Researcher: Which surface of the target does this nanobody cover? The target is the UPF0102 protein SAMN06295998_103262 from Rhodobacterales.

Target: MTGEVSYLAGEAAEKSVARDYERRGYRVARARWRGAGGEIDLILERDGMVVFVEVKKSRSFTRAAMRISAAQQQRIFDAAETYLGSCPNGAMTDCRVDVALVDAFGRIEVIENAFGR

Starting binder: QLQLVESGGGLVQPGGSLRLSCEASGFTFSKNFFGWYRQAPGKQRELVAFIMRRGFTNYADSVKGRFTISRDNAKNTVYLQMNSLRPEDTAIYYCATWVPENGDPDDTEIYWGKGTPVTVSS

Structure prediction before any mutation:
Amino acid sequence: MTGEVSYLAGEAAEKSVARDYERRGYRVARARWRGAGGEIDLILERDGMVVFVEVKKSRSFTRAAMRISAAQQQRIFDAAETYLGSCPNGAMTDCRVDVALVDAFGRIEVIENAFGR
Amino acid sequence: QLQLVESGGGLVQPGGSLRLSCEASGFTFSKNFFGWYRQAPGKQRELVAFIMRRGFTNYADSVKGRFTISRDNAKNTVYLQMNSLRPEDTAIYYCATWVPENGDPDDTEIYWGKGTPVTVSS
């Protein structure tokens, strides 16, 4: 029951992040895309680069709030390889994983290349 | 059992090149992702490059076009070829991997090597 409210809030946050990236010239390629290993919140593309985004709701933009766990990073990598395997440039495809934090006021903080922290 | 041993660091002049190696043991190398990270004195550790199982790569903007990550699954080794080195590349460089399947798919940890120092100065 509480999960339905959390789900709706999460979807709104993902759409807000998608619009933020679009304003910066990215195109949304996929949302809530399921690959091997797990689901990726957003997949964006710009100039041949593929960006995989984990969207997180947070009351504050602390270092702990920005972290992706090692297990989540591994799941993102597994799913990303499935997506990248279908890209026309193959192993030459540039990619990046970002974390996007969204607070209750709709403010967005993006941490590019958020691996290993 | 798991080990990551970095080598190839040293002192080099600006504009020079170094090739770092990370030899891995104690796990099935071809099933792992690998990253190179660096940490300069007084700064946070940062991603330099990573390489996926099938060779897909990512680079920090500061090193794009100068550094190349690669892997040799037959030798269980990850490389970082560093060209056109600058003084701001001075740091300790660490090899890292994600260790999945500790009996629990949600119990993945990042394992770090001991690091290899790189100094770029005239």
């Amino acid at each position: 029951m509480t999960g339905e409210v959390s789900y709706l809030a999460g979807e709104a946050a993902e759409k807000s992040v998608a619009r933020d990236y679009e304003r910066r010239g990215y195109r949304v390629a996929r949302a809530r895309w399921r690959g091997a290993g797990g689901e990726i919140d957003l997949i964006l593309e710009r100039d041949g680069m593929v960006v995989f985004v984990e969207v997180k709701k947070s009351r504050s933009f602390t270092r702990a709030a920005m972290r992706i766990s090692a297990a989540q990073q591994q799941r993102i990598f597994d799913a990303a390889e499935t997506y990248l395997g279908s890209c026309p440039n193959g192993a030459m495809t540039d990619c990046r994983v970002d974390v996007a934090l969204v607070d209750a006021f709709g403010r967005i903080e993006v941490i590019e290349n958020a691996f290993g922290r | 059992q798991l080990q990551l041993v970095e080598s190839g660091g040293g002192l080099v002049q600006p504009g020079g090149s170094l090739r770092l190696s990370c030899e891995a043991s104690g796990f099935t190398f071809s099933k792992n992702f690998f990253g190179w990270y660096r940490q300069a004195p007084g700064k946070q550790r940062e991603l330099v490059a990573f390489i996926m199982r099938r060779g897909f790569t990512n680079y920090a903007d500061s090193v794009k076009g100068r550094f190349t990550i690669s892997r040799d699954n037959a030798k269980n080794t990850v490389y970082l070829q560093m060209n056109s080195l600058r003084p701001e590349d001075t740091a300790i460089y660490y090899c890292a991997t994600w260790v999945p399947e500790n009996g629990d798919p949600d119990d993945t940890e990042i394992y770090w090597g001991k690091g290899t120092p790189v100094t770029v100065s005239s």

Modeller: It covers the target's helical face from Ala70 to Leu84, a stretch around Cys95, and the C-terminal loop. Every structure and binding effect here is inferred by computation, not measured.

Researcher: Up, down or flat: binding after the binder mutation Phe33Tyr?

Modeller: Far down, in the prediction. In the starting design, our incumbent, this CDR1 ring rests on the target's Gln74 and Phe77. Tyrosine yields no reliable pose, perhaps because its hydroxyl lacks room or a partner.

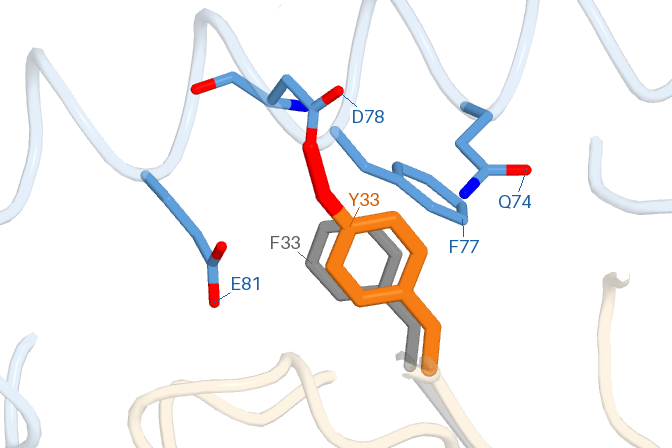
Phe33Tyr beside target Gln74, Phe77, Asp78 and Glu81, with the old side chain gray, the new one orange and target residues blue. The close-ups each come from a single predicted structure, whose polar contacts are dashed; the description keeps to bonds found in a majority of the models.

Researcher: Does the variant with Phe33Met and Met52Lys bind more tightly than the incumbent?

Modeller: No, predicted binding is much weaker. The binder's Met52, in CDR2, lies against target Phe77, Glu81 and Leu84, and the variant cannot be placed confidently. Either losing the CDR1 ring or burying a charge near hydrophobic residues could be responsible.

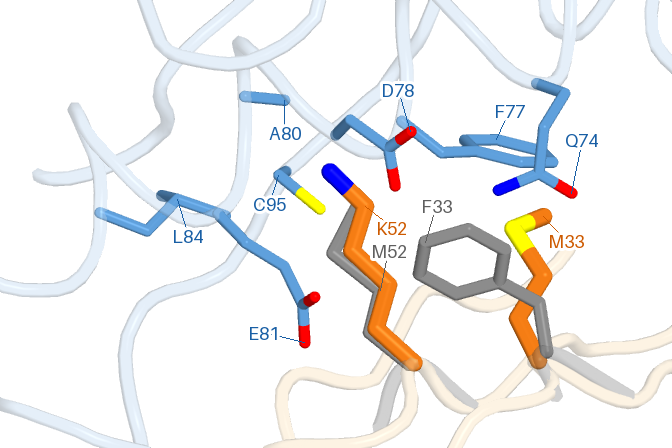
Phe33Met and Met52Lys overlaid on the incumbent's pose, near target Gln74, Phe77, Glu81 and Leu84.

Researcher: Do Phe56Arg and Ile110Phe together weaken or strengthen the grip?

Modeller: They greatly weaken the modelled grip. Phe56 in CDR2 covers target Leu84, Gly90 and Ala91, while Ile110 in CDR3 meets target Gly116. No dependable pose emerges. Arginine seems ill suited to that nonpolar patch, but this trial cannot separate the mutations.

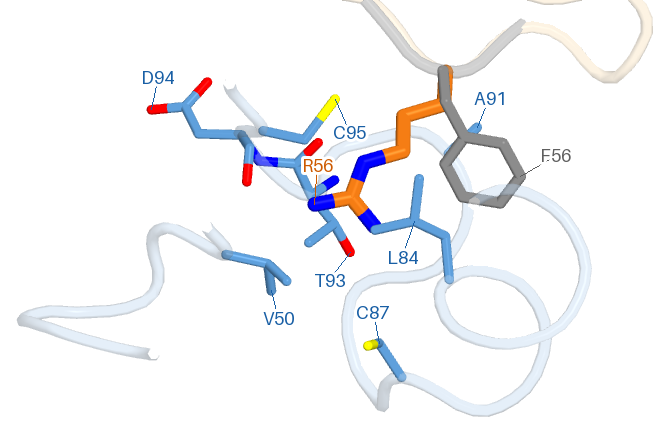
Phe56Arg overlaid on the incumbent's pose, near target Leu84, Ala91 and Asp94.

Researcher: Briefly: Phe56Tyr and binding?

Modeller: Predicted to impair it severely. The binder's placement becomes uncertain although the ring remains, suggesting that the patch by target Leu84 and Ala91 accommodates a hydroxyl poorly.

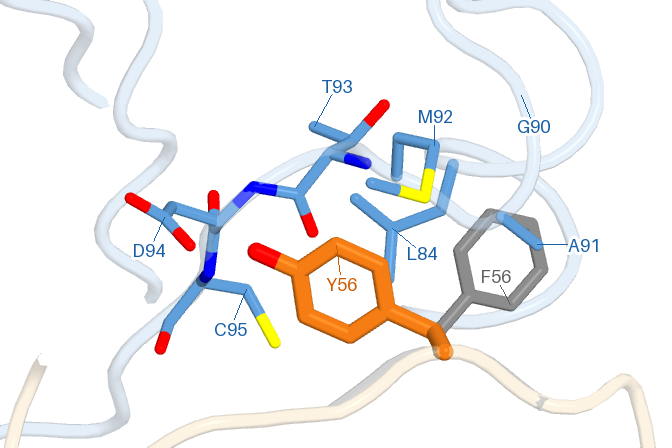
Phe56Tyr superimposed on the incumbent's pose, beside target Leu84, Gly90 and Ala91.

Researcher: Up, down or flat after Phe50Pro with Phe56Leu?

Modeller: Computed binding goes sharply down. Phe50 in CDR2 touches target Phe77 and Phe115, so two interface rings go at once, and proline may also distort the binder's strand. With no trustworthy pose, the cause stays open.

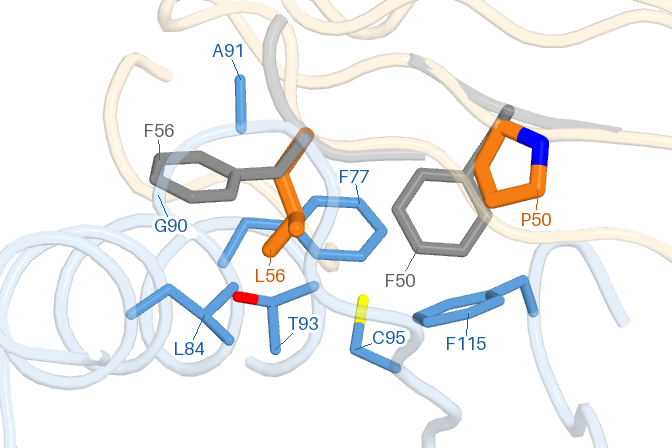
Phe50Pro and Phe56Leu laid onto the incumbent's pose, near target Phe77, Leu84 and Phe115.

Researcher: Does the Thr57Pro variant bind more tightly?

Modeller: No, it is expected to bind more weakly. Thr57 in CDR2 only grazes target Ala91, Thr93, Asp94 and Cys95, so contacts explain little, and the new pose is uncertain. Proline restricts the backbone and might displace its neighbours.

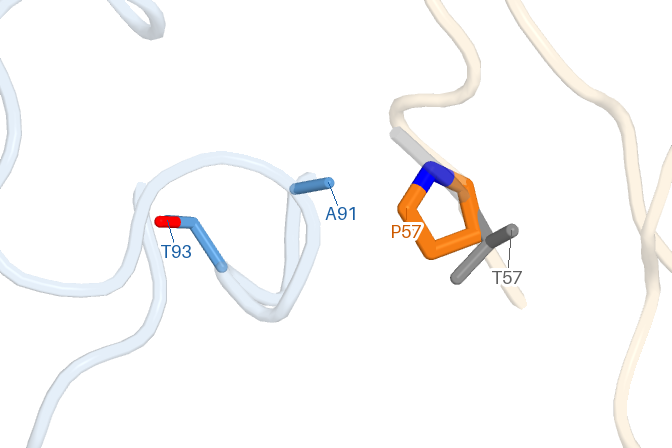
Thr57Pro beside target Ala91 and Thr93.

Researcher: Does Met52His weaken or strengthen the grip?

Modeller: It weakens the predicted grip greatly. Methionine fits against target Phe77, Glu81 and Leu84, whereas histidine gives no reliable arrangement. Its polar ring may be costly to bury there.

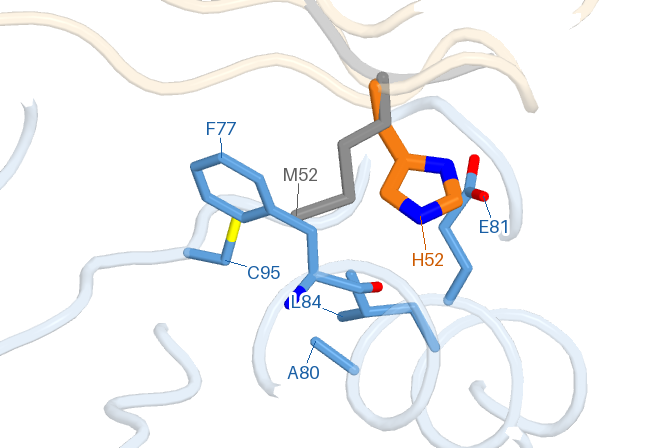
Met52His overlaid on the incumbent's pose, near target Phe77, Glu81 and Leu84.

Researcher: Briefly: Phe56Thr and binding?

Modeller: It badly impairs computed binding. Small, polar threonine probably cannot cover target Leu84, Gly90 and Ala91 as the ring does, though its own contacts are unresolved.

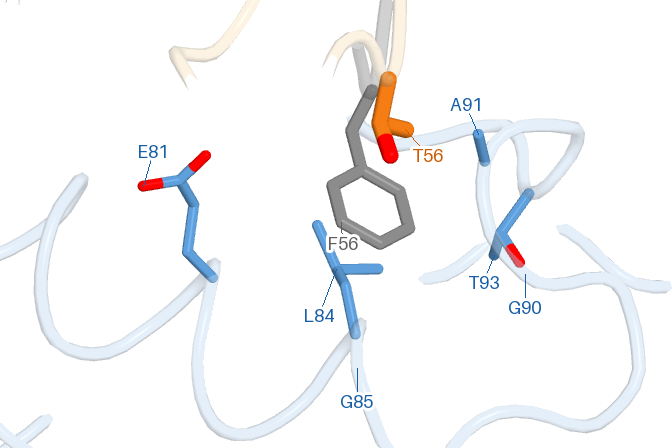
Phe56Thr laid onto the incumbent's pose, beside target Leu84, Gly90 and Ala91.

Researcher: Up, down or flat after Phe33Val?

Modeller: Down, by prediction. Valine stays hydrophobic but probably lacks the ring's reach to target Gln74 and Phe77, and no firm pose results. The starting design remains the incumbent.

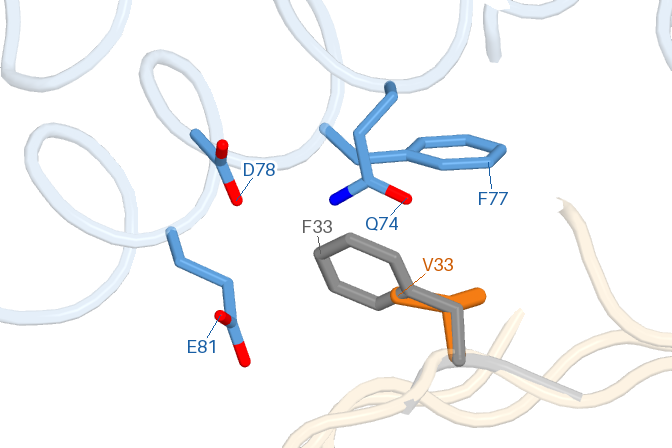
Phe33Val superimposed on the incumbent's pose, near target Gln74 and Phe77.

Researcher: Does the Asn58Ser variant bind more tightly than the incumbent?

Modeller: Yes, it is predicted to, and it becomes the incumbent. In CDR2, serine keeps asparagine's packing against target Cys95 and its hydrogen bond to that residue's backbone, but gives up the bond to target Asn113. The binder's Trp98 gains contact with target Gln74. A shorter side chain may let the surfaces settle together better, outweighing a lost hydrogen bond.

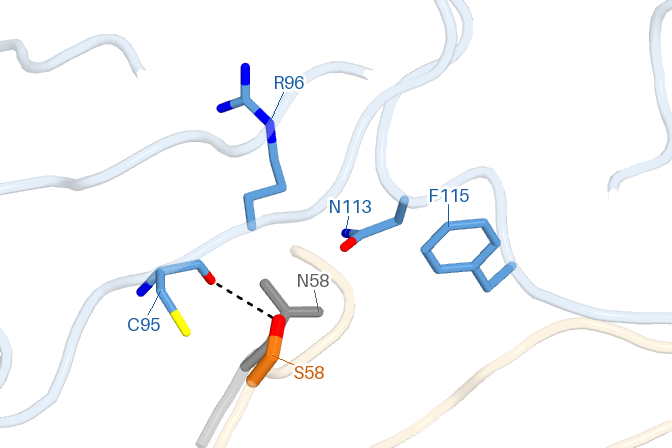
Asn58Ser beside target Cys95, Arg96, Asn113 and Phe115.

Researcher: Does Phe50Tyr weaken or strengthen that design's grip?

Modeller: It weakens the modelled grip drastically. The incumbent's Phe50 leans on target Phe77, while the variant has no convincing placement. Burying a hydroxyl without a hydrogen-bond partner is a plausible cost.

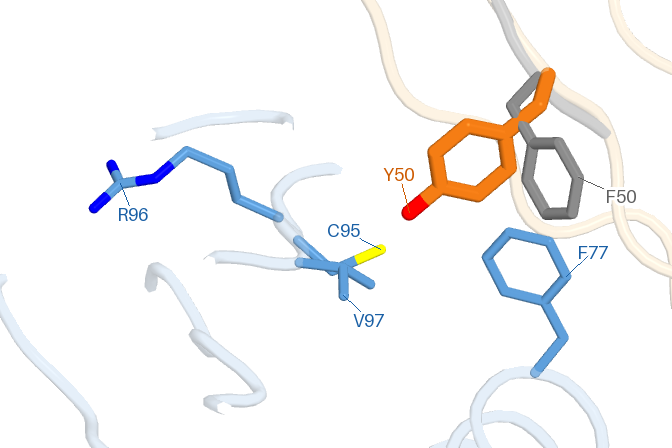
Phe50Tyr overlaid on the incumbent's pose, near target Phe77, Cys95 and Val97.

Researcher: Briefly: Phe50Asp and binding?

Modeller: Expected to impair it severely. A short, charged side chain replaces the ring against target Phe77, and the pose becomes doubtful. A carboxylate probably gains little there in return for shedding its water.

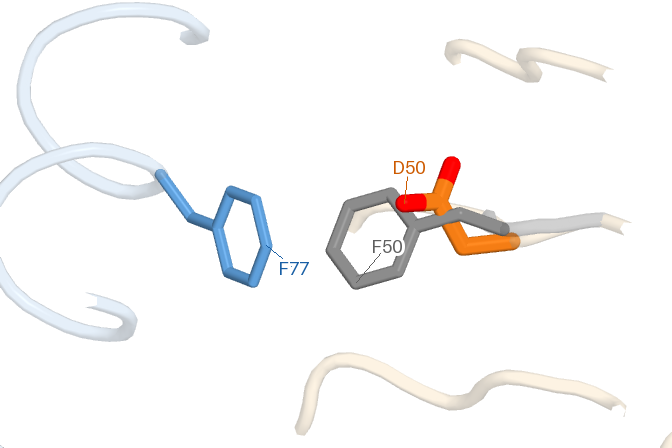
Phe50Asp laid onto the incumbent's pose, beside target Phe77.

Researcher: Up, down or flat after Thr108Val?

Modeller: Predicted binding goes up, so Val108 joins Ser58 in the incumbent. Both side chains at this CDR3 position touch target Ala70, Ala71 and Gln74. Valine swaps a hydroxyl for a methyl in nearly the same shape, which likely suits the alanines. Elsewhere, binder Tyr37 gains a hydrogen bond to the backbone of target Phe115, while binder Trp98 loses packing against target Gln73 and Gln74.

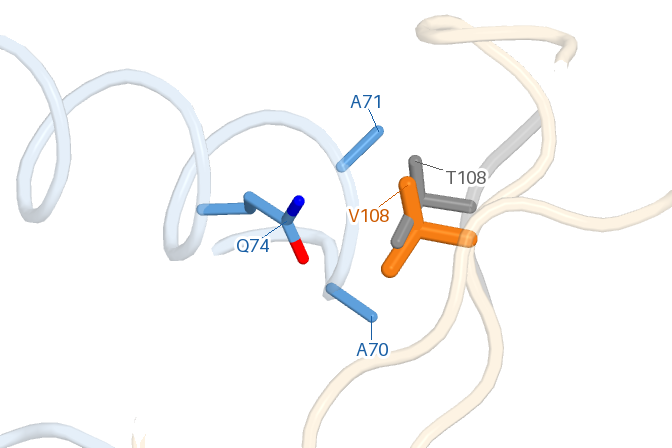
Thr108Val beside target Ala70, Ala71 and Gln74.

Researcher: With Phe56Leu alone, does the variant bind more tightly than this incumbent?

Modeller: No, computed binding is far weaker. The binder's Phe56 now lies against target Glu81, Leu84 and Gly85, and leucine gives no dependable pose. Hydrophobicity alone seems insufficient without the broad, flat ring.

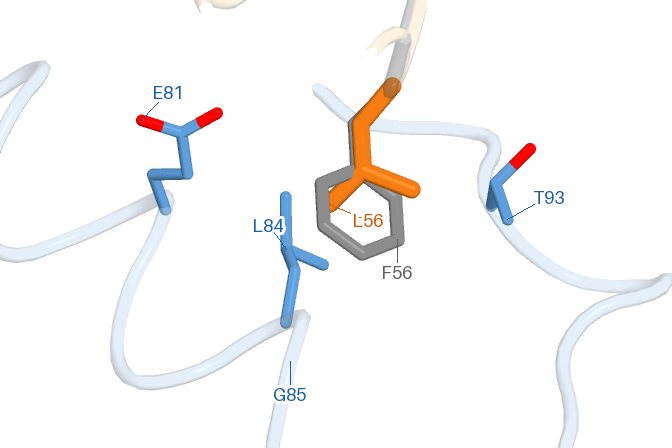
Phe56Leu superimposed on the incumbent's pose, near target Glu81, Leu84 and Gly85.

Researcher: Do Ser58Asn and Pro100Ala together weaken or strengthen the grip?

Modeller: They weaken the predicted grip greatly. Binder Ser58 bonds to the backbone of target Cys95, whereas Pro100 in CDR3 merely brushes target Gln74; the variant's contacts are uncertain. Restoring asparagine may undo the earlier gain, and losing proline may loosen the loop, but their shares are unknown.

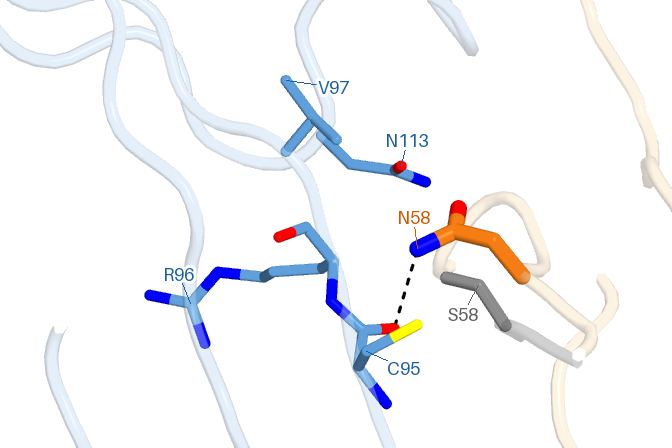
Ser58Asn beside target Cys95, Arg96, Val97 and Asn113.

Researcher: Briefly: Phe50Gly and binding?

Modeller: It heavily impairs modelled binding. Glycine removes the side chain that meets target Phe77, probably leaving a cavity, and the binder has no reliable position.

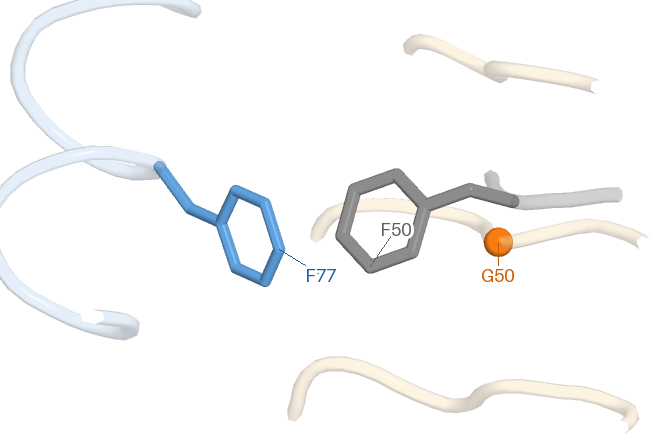
Phe50Gly beside target Phe77.

Researcher: Up, down or flat after Met52Phe with Glu101Leu?

Modeller: Up, in the prediction, and both are carried forward. The incumbent's Met52 touches target Glu81 and Leu84; phenylalanine also reaches target Phe77. Position 101 in CDR3 makes no consistent target contact before or after. The ring is therefore a plausible contributor, but neither mutation is tried alone.

Binder Arg45 and Trp98 also gain hydrogen bonds through their backbones to target Arg117 and Gln74 respectively, and Trp98 rests on Gln74 again. Packing is lost between binder Phe33 and target Asp78, and between binder Arg53 and target Glu81.

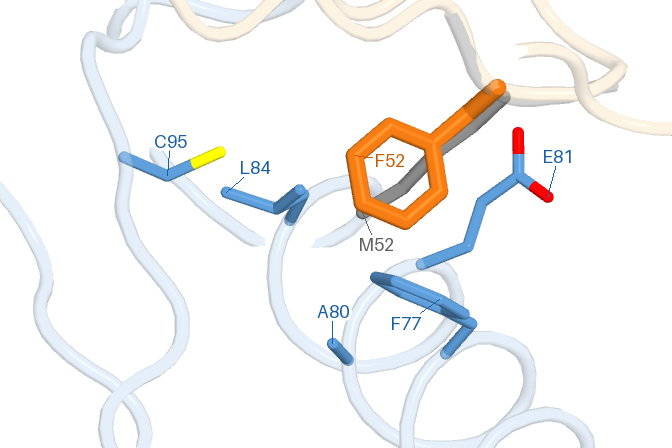
Met52Phe beside target Phe77, Glu81 and Leu84.

Researcher: Which design ranks best overall?

Modeller: The one carrying Met52Phe, Asn58Ser, Glu101Leu and Thr108Val. Its predicted binding is far better than the starting design's, and its interface is modelled with confidence.

Final binder: QLQLVESGGGLVQPGGSLRLSCEASGFTFSKNFFGWYRQAPGKQRELVAFIFRRGFTSYADSVKGRFTISRDNAKNTVYLQMNSLRPEDTAIYYCATWVPLNGDPDDVEIYWGKGTPVTVSS

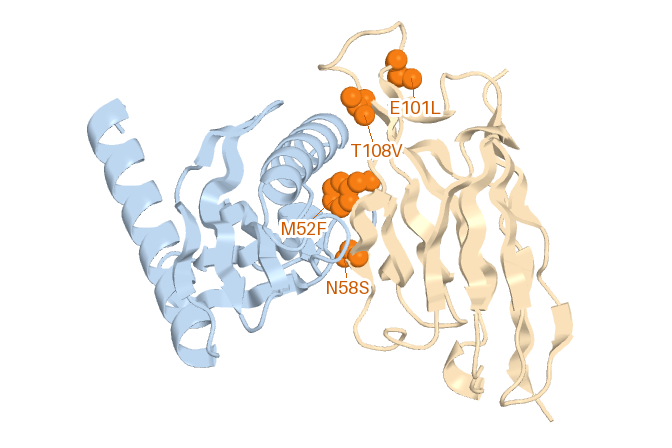
The final complex, with the target pale blue, the binder pale orange and side chains that differ from the start as orange spheres.

Researcher: What does this target want from a binder?

Modeller: The predictions favor nonpolar rings around target Phe77 and Leu84: phenylalanine at binder positions 33, 50 and 56, with Trp98 alongside. Position 52 suits methionine or, at least together with Leu101, phenylalanine. They also favor a small hydrogen-bonding serine at 58 against the backbone of target Cys95, and valine at 108 against target Ala70 and Ala71.

Around that core, binder Arg53 forms salt bridges with target Asp78 and Glu81, binder Asp106 with target Arg75, and binder Lys64 with target Asp94, though no trial tests them.

The predictions argue against smaller side chains at 33, 50 and 56, against charge or added polarity in the core, even tyrosine's hydroxyl, and against proline at 57.